# Designing an antibody Fv against FeoA

The target is the bacterial iron transporter FeoA: MNTIDLTKLEEGESGVVVEIHGGHGLIRRLESLGIRVGKKVTKVSSQLMRGPVTVRVGNSHVAIGFGMAKKIFVEIKK

The starting antibody Fv is: VH: QITLKESGPTLVKPTQTLTLTCTVSGFSLTKYHVHWIRQPPGKALEWLGVIGKSGETQYNAAFMSRLTITKDNSKNQVVLTMNNMDPVDTATYYCARGIRSGRRGFYWGQGTLVTVSS VL: DIQMTQSPSSLSASVGDRVTITCKASQDIDDWLAWYQQKPGKAPKLLIYDAKKRATGVPDRFSGSGYGTDFTFTISSLQPEDIATYFCQQTYGDEITFGQGTKLEIK

Backbone model:
């Protein structure tokens, strides 16, 4: 079992969302973007240091601020 | 096997420019960031800066006026240039790579001691 | 800049002892913390990353814990080969910073 937050996903790497740590408002906002438990996400790009994380969810690209991305946990294959 | 090896002069006079080369093997510079860190004798490690897999750089604010990091992906080389050296810049200089492409923990080169004195 | 305050600065312990070293961050760094072992004249060796994850090939006696600002590194049963300086590193901020180190000696 290998669970990491979204900021630790590498470019081109995919994971399945297993937890979102935050209040109902954050969860609803992420769900409106297609990000919810059970959903596969793929990191498309990230900044050199701390910055926004862009992921692909289905056919959409979603930019997620660092603060929100660190609250999204995914399970990855080794 | 991942390796990083620092090379360059071991003695530099005050005001001169230091140029160090980090030669890497076992990974591609197009897939990993490379950092430079130094350790003055008996003191804590100081991060100098990073060059990203796409060539973007970020420097420690204390050094940015005299620090440049460049690379040549085809030669597997990352180059540190530091202007206007002073005896306080005497340190062991390391290049390092994250255990993944980023910065979550480093694999370090063996380091090279640079002494700055007249 | 995020300062890392490490304690103690030096420590003397016997083989078989449990050793604990702490790092405190001046700001919340989540789990973006690593622990290193550095023997004299050698490059640092990564032991722990993401605050708690043991790097490949690192013995079980080395562990880390913490989240936010307070972090602990533990050697469960000190061995003779563990004589070294240990230090933490944060990579959360825009600039990477290190603890000043803990010199570990065997009695």
């Amino acid at each position: 079992m290998n669970t990491i937050d979204l900021t630790k996903l590498e470019e081109g790497e995919s994971g399945v969302v297993v937890e979102i740590h935050g209040g109902h408002g954050l969860i609803r906002r992420l769900e409106s973007l297609g990000i919810r438990v059970g959903k596969k996400v793929t990191k498309v790009s990230s900044q050199l240091m701390r910055g926004p994380v862009t992921v692909r969810v289905g056919n959409s690209h979603v930019a997620i601020g660092f603060g929100m991305a660190k609250k999204i946990f995914v399970e990855i294959k080794k | 096997q991942i390796t990083l090896k620092e090379s360059g002069p071991t003695l530099v006079k005050p005001t001169q420019t230091l140029t160090l080369t980090c030669t890497v093997s076992g990974f591609s510079l197009t897939k990993y960031h490379v950092h430079w860190i130094r350790q003055p004798p008996g003191k804590a490690l100081e991060w100098l800066g990073v060059i990203g897999k796409s060539g973007e750089t970020q420097y420690n604010a204390a050094f940015m006026s005299r620090l440049t990091i460049t690379k040549d992906n085809s030669k597997n080389q990352v180059v540190l240039t530091m202007n206007n050296m002073d005896p306080v810049d005497t340190a062991t200089y390391y290049c390092a790579r994250g255990i993944r492409s980023g910065r979550r923990g480093f694999y370090w080169g063996q380091g090279t001691l640079v002494t700055v004195s007249s | 800049d995020i300062q890392m305050t490490q304690s103690p600065s030096s420590l003397s312990a016997s083989v078989g002892d449990r050793v604990t070293i702490t790092c405190k961050a001046s700001q919340d760094i989540d789990d973006w913390l690593a622990w290193y072992q550095q023997k004299p004249g050698k490059a640092p060796k990564l032991l722990i990353y993401d605050a708690k994850k043991r790097a490949t090939g690192v013995p079980d006696r080395f562990s880390g814990s913490g989240y936010g600002t307070d972090f602990t590194f533990t050697i469960s049963s000190l061995q003779p080969e563990d004589i070294a300086t240990y230090f933490c590193q944060q990579t959360y901020g825009d600039e990477i910073t290190f603890g000043q180190g803990t010199k570990l000696e065997i009695k």

Every structure and binding effect described here is a computed prediction, not a measurement.

## CDR-H3 and the light-chain loops

Round 1 makes the edit H:R103N in CDR-H3, where the arginine rests against the target's M49. (H: and L: mark the binder's heavy and light chains, target residues have no prefix, and each chain is numbered sequentially.) Does this variant outperform the starting design? It is predicted to, and it becomes the incumbent. H:N103 hydrogen-bonds to the backbone of L48, and H:H33 gains a bond to the backbone of Q47. A short amide probably suits this loop's exposed backbone better than a long, charged side chain.

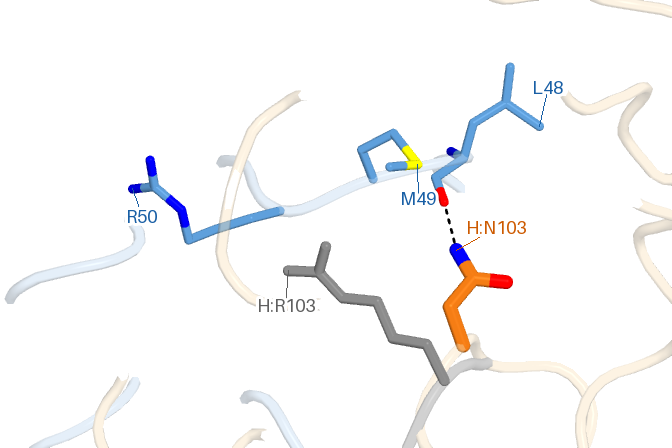
H:R103N beside L48, M49 and R50, with the old side chain gray, the new one orange and target residues blue. These views use one predicted model apiece and draw its polar contacts as dashes; only those that persist from model to model count as bonds in the text.

Round 2 tries L:D50N in CDR-L2, whose aspartate lies against K8. Should we expect an improvement on the incumbent? No, the prediction is a step backward. The asparagine still touches K8, but L:W32 loses its contact with that lysine, while H:R104 gains a hydrogen bond to T7. Since the shape hardly changes, the likely cost is the missing negative charge beside K8.

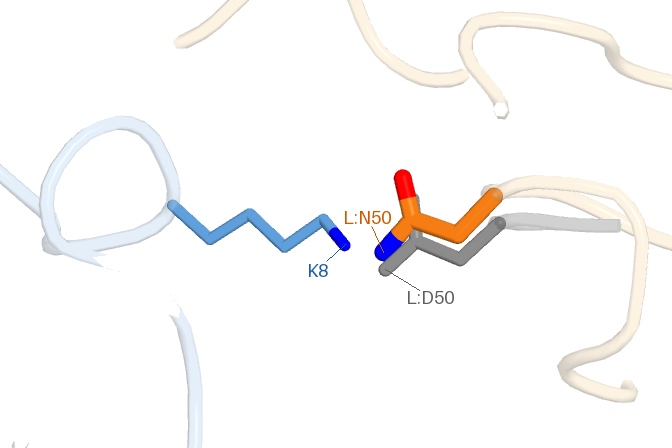
L:D50N beside K8.

Round 3 brings H:R100Y/H:N103V, replacing an arginine that forms salt bridges with E10 and E13 and the asparagine bonded to L48. Is this a stronger binder? No, it is predicted to bind about as well, so the incumbent stays. The tyrosine leans on E10 without the bridges, and the valine only grazes L48 and M49. A bond gained between H:R104 and the K8 backbone may offset these losses, or the bridges may be worth little.

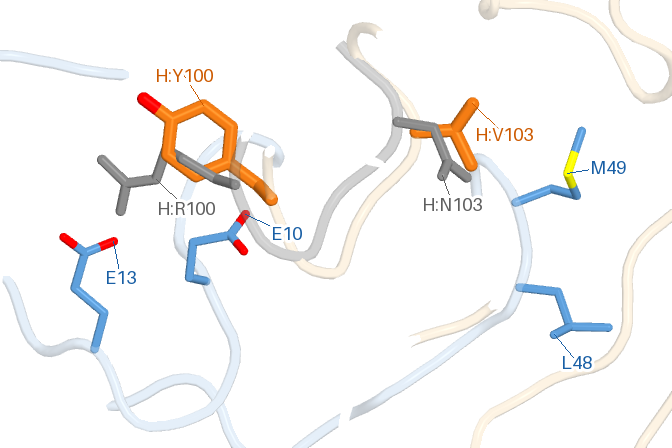
H:R100Y/H:N103V with E10, E13, L48 and M49.

Round 4 tests L:D31Y/L:Y92V. The CDR-L1 aspartate pairs with K8 while sitting near the like-charged D5; the CDR-L3 tyrosine lies against R50 and F66, its backbone bonded to R50. What is the verdict? Unfavorable, with far weaker predicted binding. The variant cannot be placed reliably, so its contacts are unknown. Removing a charge pair and an aromatic surface together is a plausible cause.

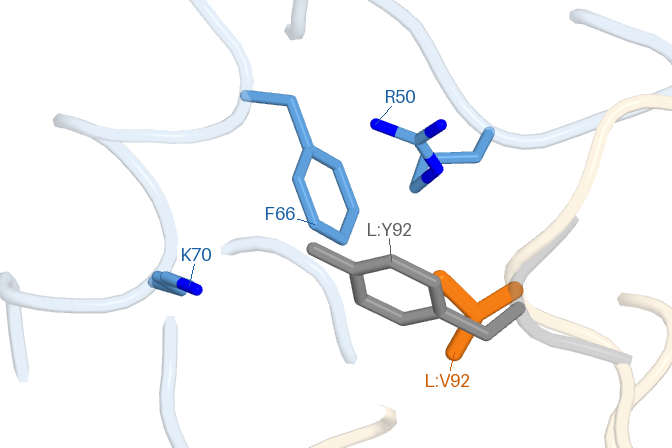
L:Y92V laid onto the earlier design's pose, with R50, F66 and K70.

Round 5 makes H:R100G/H:S101T, where the arginine bridges to E10 and E13 and the serine hydrogen-bonds to E10. Can we say it outperforms the incumbent? We can, as modelled, and both edits are carried forward. The glycine scarcely reaches E10. The threonine keeps the E10 bonds, adds bonds to S46 and the E11 backbone, and packs against E11, as H:K53 now does too. Glycine may let the loop settle so that threonine fits closely, though neither edit is tested alone.

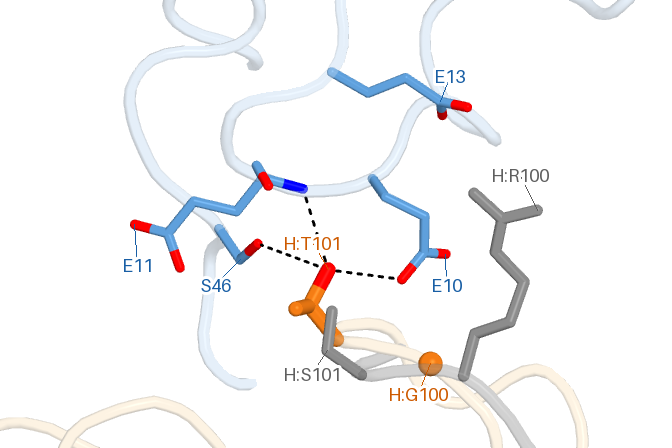
H:R100G/H:S101T with E10, E11, E13 and S46.

## Around L48, M49 and K8

Round 6 tries H:E56L/L:W32F. The CDR-H2 glutamate rests on L48, and the CDR-L1 tryptophan on K8 and F66. Is an improvement predicted? No, a large step backward. The leucine hardly meets L48 and H:H33 loses its bond to Q47, while the phenylalanine keeps both partners. Looser packing at L48 or the smaller ring could be responsible.

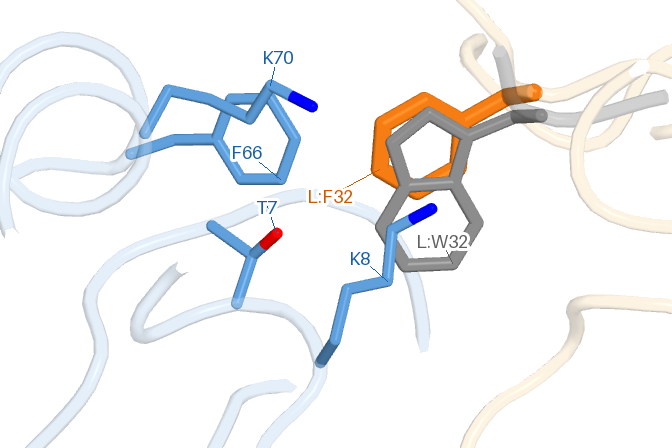
L:W32F with T7, K8, F66 and K70.

Round 7 combines H:N103R/L:W32D, changing the asparagine bonded to L48 and that same tryptophan on K8 and F66. Does it bind more strongly? No, it is predicted to be weaker. L:D32 forms salt bridges with K8 and K70, but both it and L:D31 lie close to D5. The arginine merely brushes M49, R50 and F66, and the Q47 bond and the packing on E11 disappear. Here the new bridges apparently cannot pay for the losses.

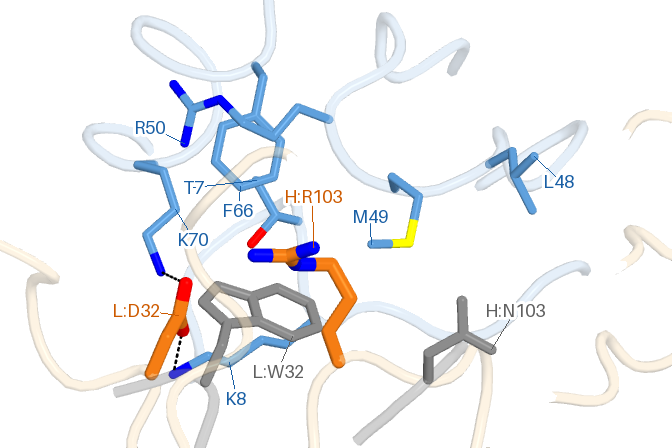
H:N103R/L:W32D with T7, K8, L48, M49, R50, F66 and K70.

Round 8 makes H:H33T/H:G52V/H:T101N/L:D50E. The histidine contacts Q47 and L48, the glycine skims L48, the threonine bonds to E10, E11 and S46, and the aspartate pairs with K8. How does it fare? Poorly, with much weaker predicted binding. No dependable pose emerges. Three contact areas are altered at once, so no single edit can take the blame.

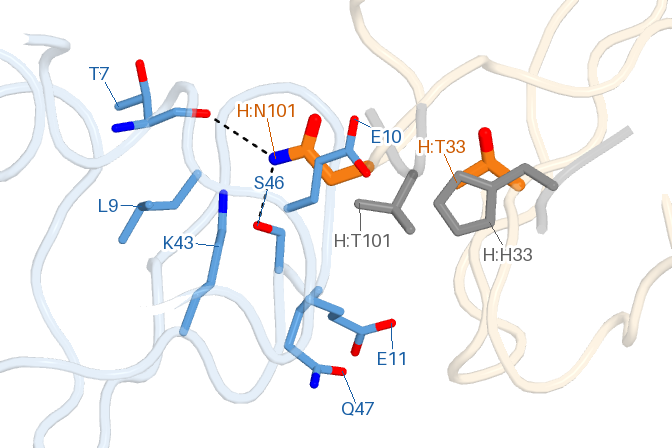
H:H33T/H:T101N with target residues including E10, E11, S46 and Q47.

Round 9 tests H:T57S/H:G100Y/L:G93R/L:I96W. The first three residues have only glancing contact with L48, E10 and M49 respectively, whereas the isoleucine packs against M49. Does this outperform the incumbent? No, it is predicted to underperform by a wide margin. The tryptophan finds no stable contact, the serine and arginine stay peripheral, and the tyrosine meets E10 while packing on E11 is lost. H:Q58 and L:D94 pick up M49, but the added bulk may disturb the overall fit.

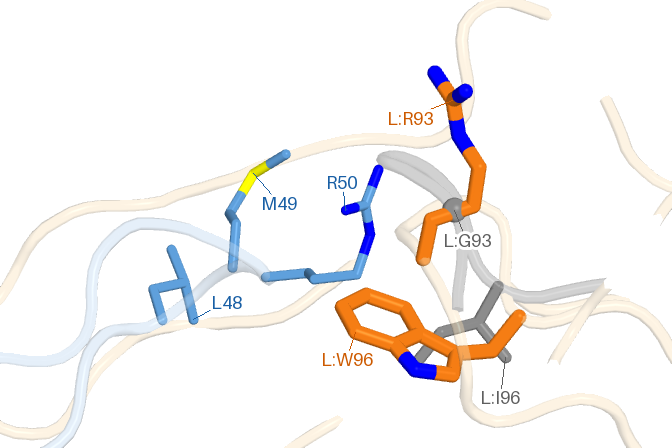
L:G93R/L:I96W with L48, M49 and R50.

Round 10 brings H:Q58I/L:D50Q. The glutamine is at the fringe of L48 and M49, and the aspartate holds K8 in a salt bridge. Would you expect an improvement? The prediction is a long step backward. The isoleucine does pack against L48 and M49, but L:Q50 all but lets go of K8. Together with round 2, this suggests that the charge at L:50 matters, although the isoleucine's own effect is unknown.

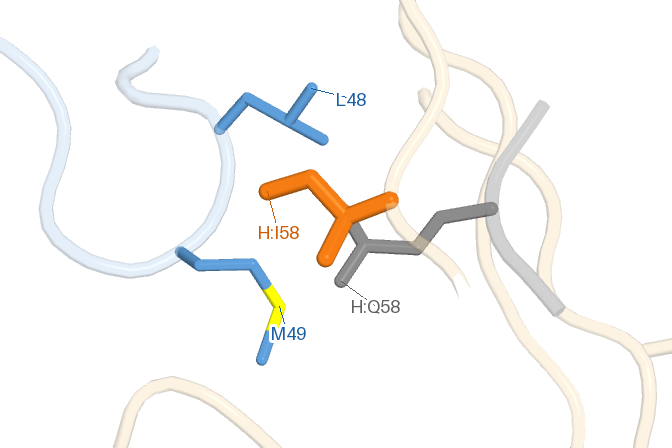
H:Q58I beside L48 and M49.

## Around E10, R50, F66 and K70

Round 11 makes H:G100N/L:Y92F/L:D94S/L:I96T. The glycine and aspartate lightly touch E10 and M49 respectively, the tyrosine covers R50 and F66, and the isoleucine sits on M49. What is the verdict here? Unfavorable, as predicted binding weakens. The asparagine bonds to E10, the serine remains marginal, and the threonine keeps M49. The phenylalanine contacts R50, F66 and K70 but lacks the backbone bond to R50, one possible cost among four edits.

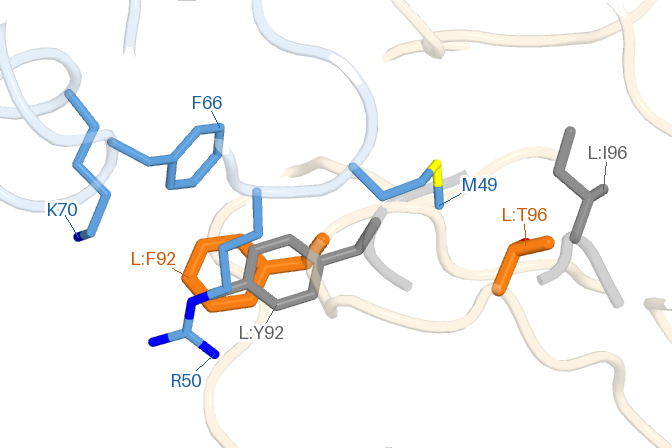
L:Y92F/L:I96T with M49, R50, F66 and K70.

Round 12 tries H:G100Y/L:Y92W, enlarging the glycine near E10 and the tyrosine on R50 and F66. Is it fair to say this beats the incumbent? No, it is computed to underperform. The tryptophan keeps the old contacts and adds K70, and H:Y100 rests on E10. However, H:T101 loses its hold on E11, and H:H33 its bond to Q47. Packing on E11 also vanishes in round 9, so a ring at H:100 may unsettle the neighboring threonine.

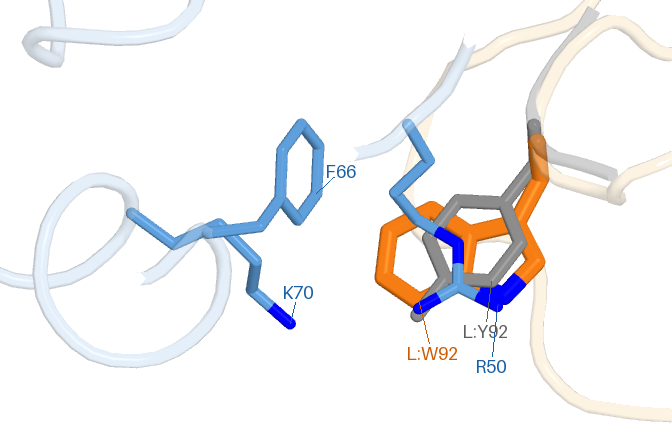
L:Y92W with R50, F66 and K70.

Round 13 tests H:R104Y/L:D30Y. The arginine pairs with E10 and bonds to the K8 backbone, lying against that lysine despite their like charges; the aspartate pairs with K70. Is this predicted to be an improvement? No, it is a major setback. H:Y104 hydrogen-bonds to E10 and the K8 backbone, and L:Y30 lies against K70. Losing two salt bridges may explain the drop, even though L:D94 gains one with R50.

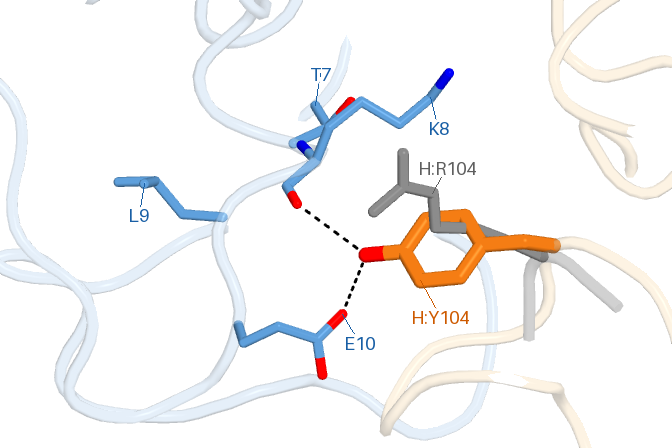
H:R104Y with T7, K8, L9 and E10.

Round 14 combines H:N103R/H:R104T/L:D30H/L:W32D. The asparagine bonds to L48, the arginine engages K8 and E10, the aspartate pairs with K70, and the tryptophan covers K8 and F66. Is this a stronger binder? Yes, it is predicted to be stronger, and all four edits enter the incumbent. H:R103 now lies against E10, and both its backbone and that of H:G102 bond to this glutamate. H:T104 hardly touches K8, L:D32 bridges to K8 and K70, and L:H30 rests on K70.

Two of these edits lose ground in round 7, so the difference lies with H:R104T, L:D30H or both. Perhaps removing the arginine at H:104 opens E10 to H:R103 and eases repulsion at K8.

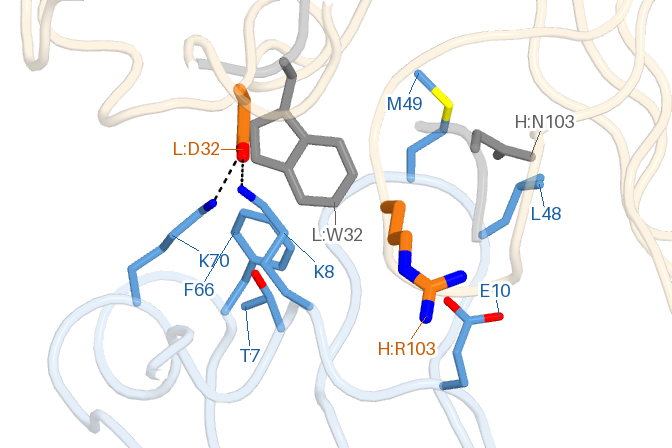
H:N103R/L:W32D with T7, K8, E10, L48, M49, F66 and K70.

Round 15 makes L:G93W, at a CDR-L3 glycine that just skirts M49 and R50. How does it come out? Unfavorably, with weaker predicted binding. The tryptophan packs against R50 and no other contact changes, so the contacts do not explain the result. The loop may need glycine's small size or backbone freedom.

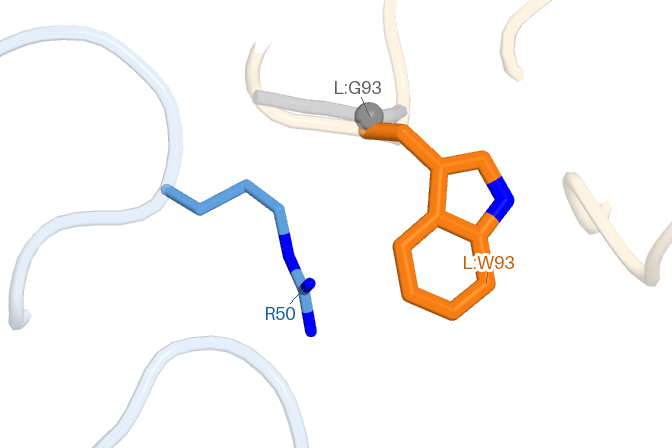
L:G93W beside R50.

Round 16 tries H:H33L/H:T57F/L:H30Q/L:G93Q. The two histidines rest on L48 and K70 respectively, while the threonine grazes L48 and the glycine M49 and R50. Does it outperform the incumbent? No, it is predicted to fall far short. There is no trustworthy pose from which to read contacts. Round 8 also replaces H:H33 and ends the same way, which hints at a role for that histidine without isolating it.

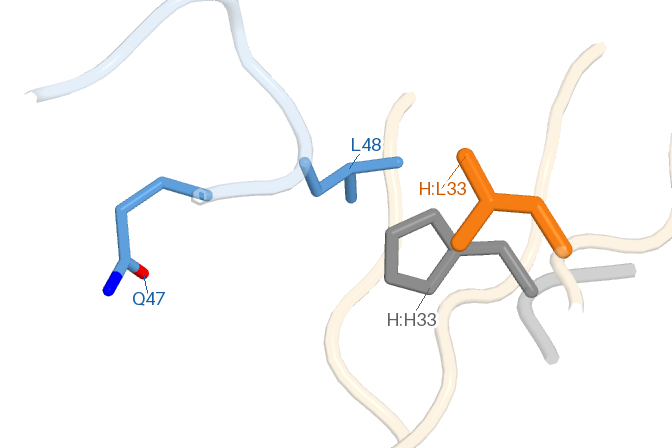
H:H33L beside Q47 and L48.

Round 17 makes L:H30D/L:D32W, restoring the starting residues in place of the histidine on K70 and the aspartate bridging K8 and K70. Is that an improvement? No, the prediction is a large step backward. The complex cannot be modelled with confidence. Since these same residues serve in earlier incumbents, the remodelled CDR-H3 probably depends on the CDR-L1 edits that accompany it.

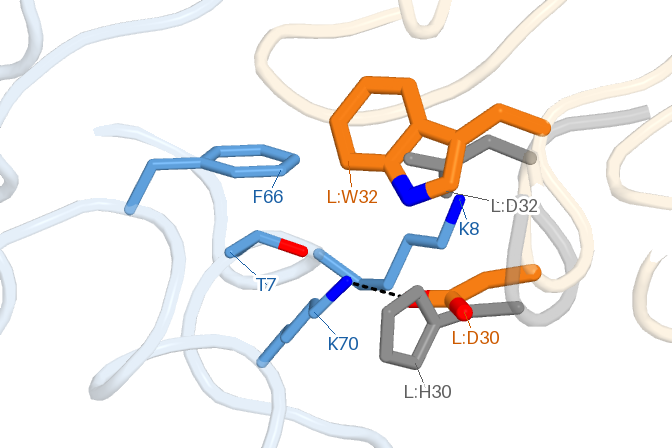
L:H30D/L:D32W with T7, K8, F66 and K70.

## The interface as a whole

The best design overall comes from round 14: VH: QITLKESGPTLVKPTQTLTLTCTVSGFSLTKYHVHWIRQPPGKALEWLGVIGKSGETQYNAAFMSRLTITKDNSKNQVVLTMNNMDPVDTATYYCARGIGTGRTGFYWGQGTLVTVSS VL: DIQMTQSPSSLSASVGDRVTITCKASQDIHDDLAWYQQKPGKAPKLLIYDAKKRATGVPDRFSGSGYGTDFTFTISSLQPEDIATYFCQQTYGDEITFGQGTKLEIK

It differs from the start by H:R100G/H:S101T/H:R104T/L:D30H/L:W32D, with H:103 back at arginine. It is predicted to bind far better than the start, and its interface is modelled with moderate confidence.

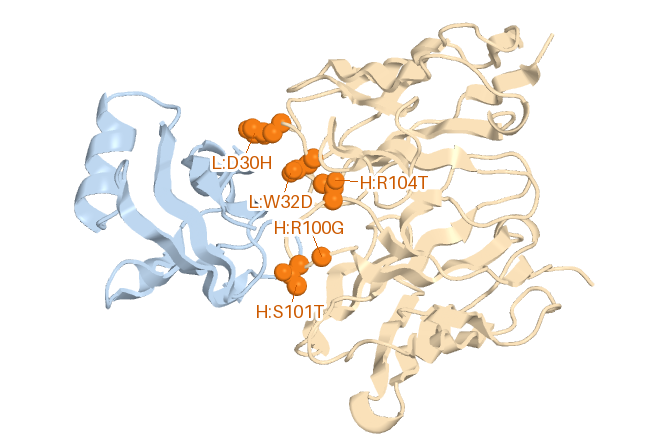
The whole final complex, with FeoA pale blue, the binder pale orange and side chains that differ from the start as orange spheres.

What, then, does FeoA want from a binder? At K8 and K70, the predictions favor a cluster of acidic side chains, supplied by L:D31, L:D32 and L:D50, with the cleanest evidence for L:D50. At E10 and E11, they favor a closely hydrogen-bonded CDR-H3, with glycine at H:100 and threonine at H:101, alongside the positive H:K53. The best design also keeps L:Y92 over R50 and F66, H:H33 and H:E56 against L48, and the hydrophobic H:W47, H:V50 and L:I96 around M49.

The predictions argue against neutralizing L:D50 or putting a bulky residue at L:93. Less certainly, because the edits come in groups, they argue against large rings at H:100 or L:96 and against replacing H:H33 or L:Y92. They also favor treating H:R103, H:T104, L:H30 and L:D32 as a set, since both partial combinations tried are predicted to bind more weakly than the four together.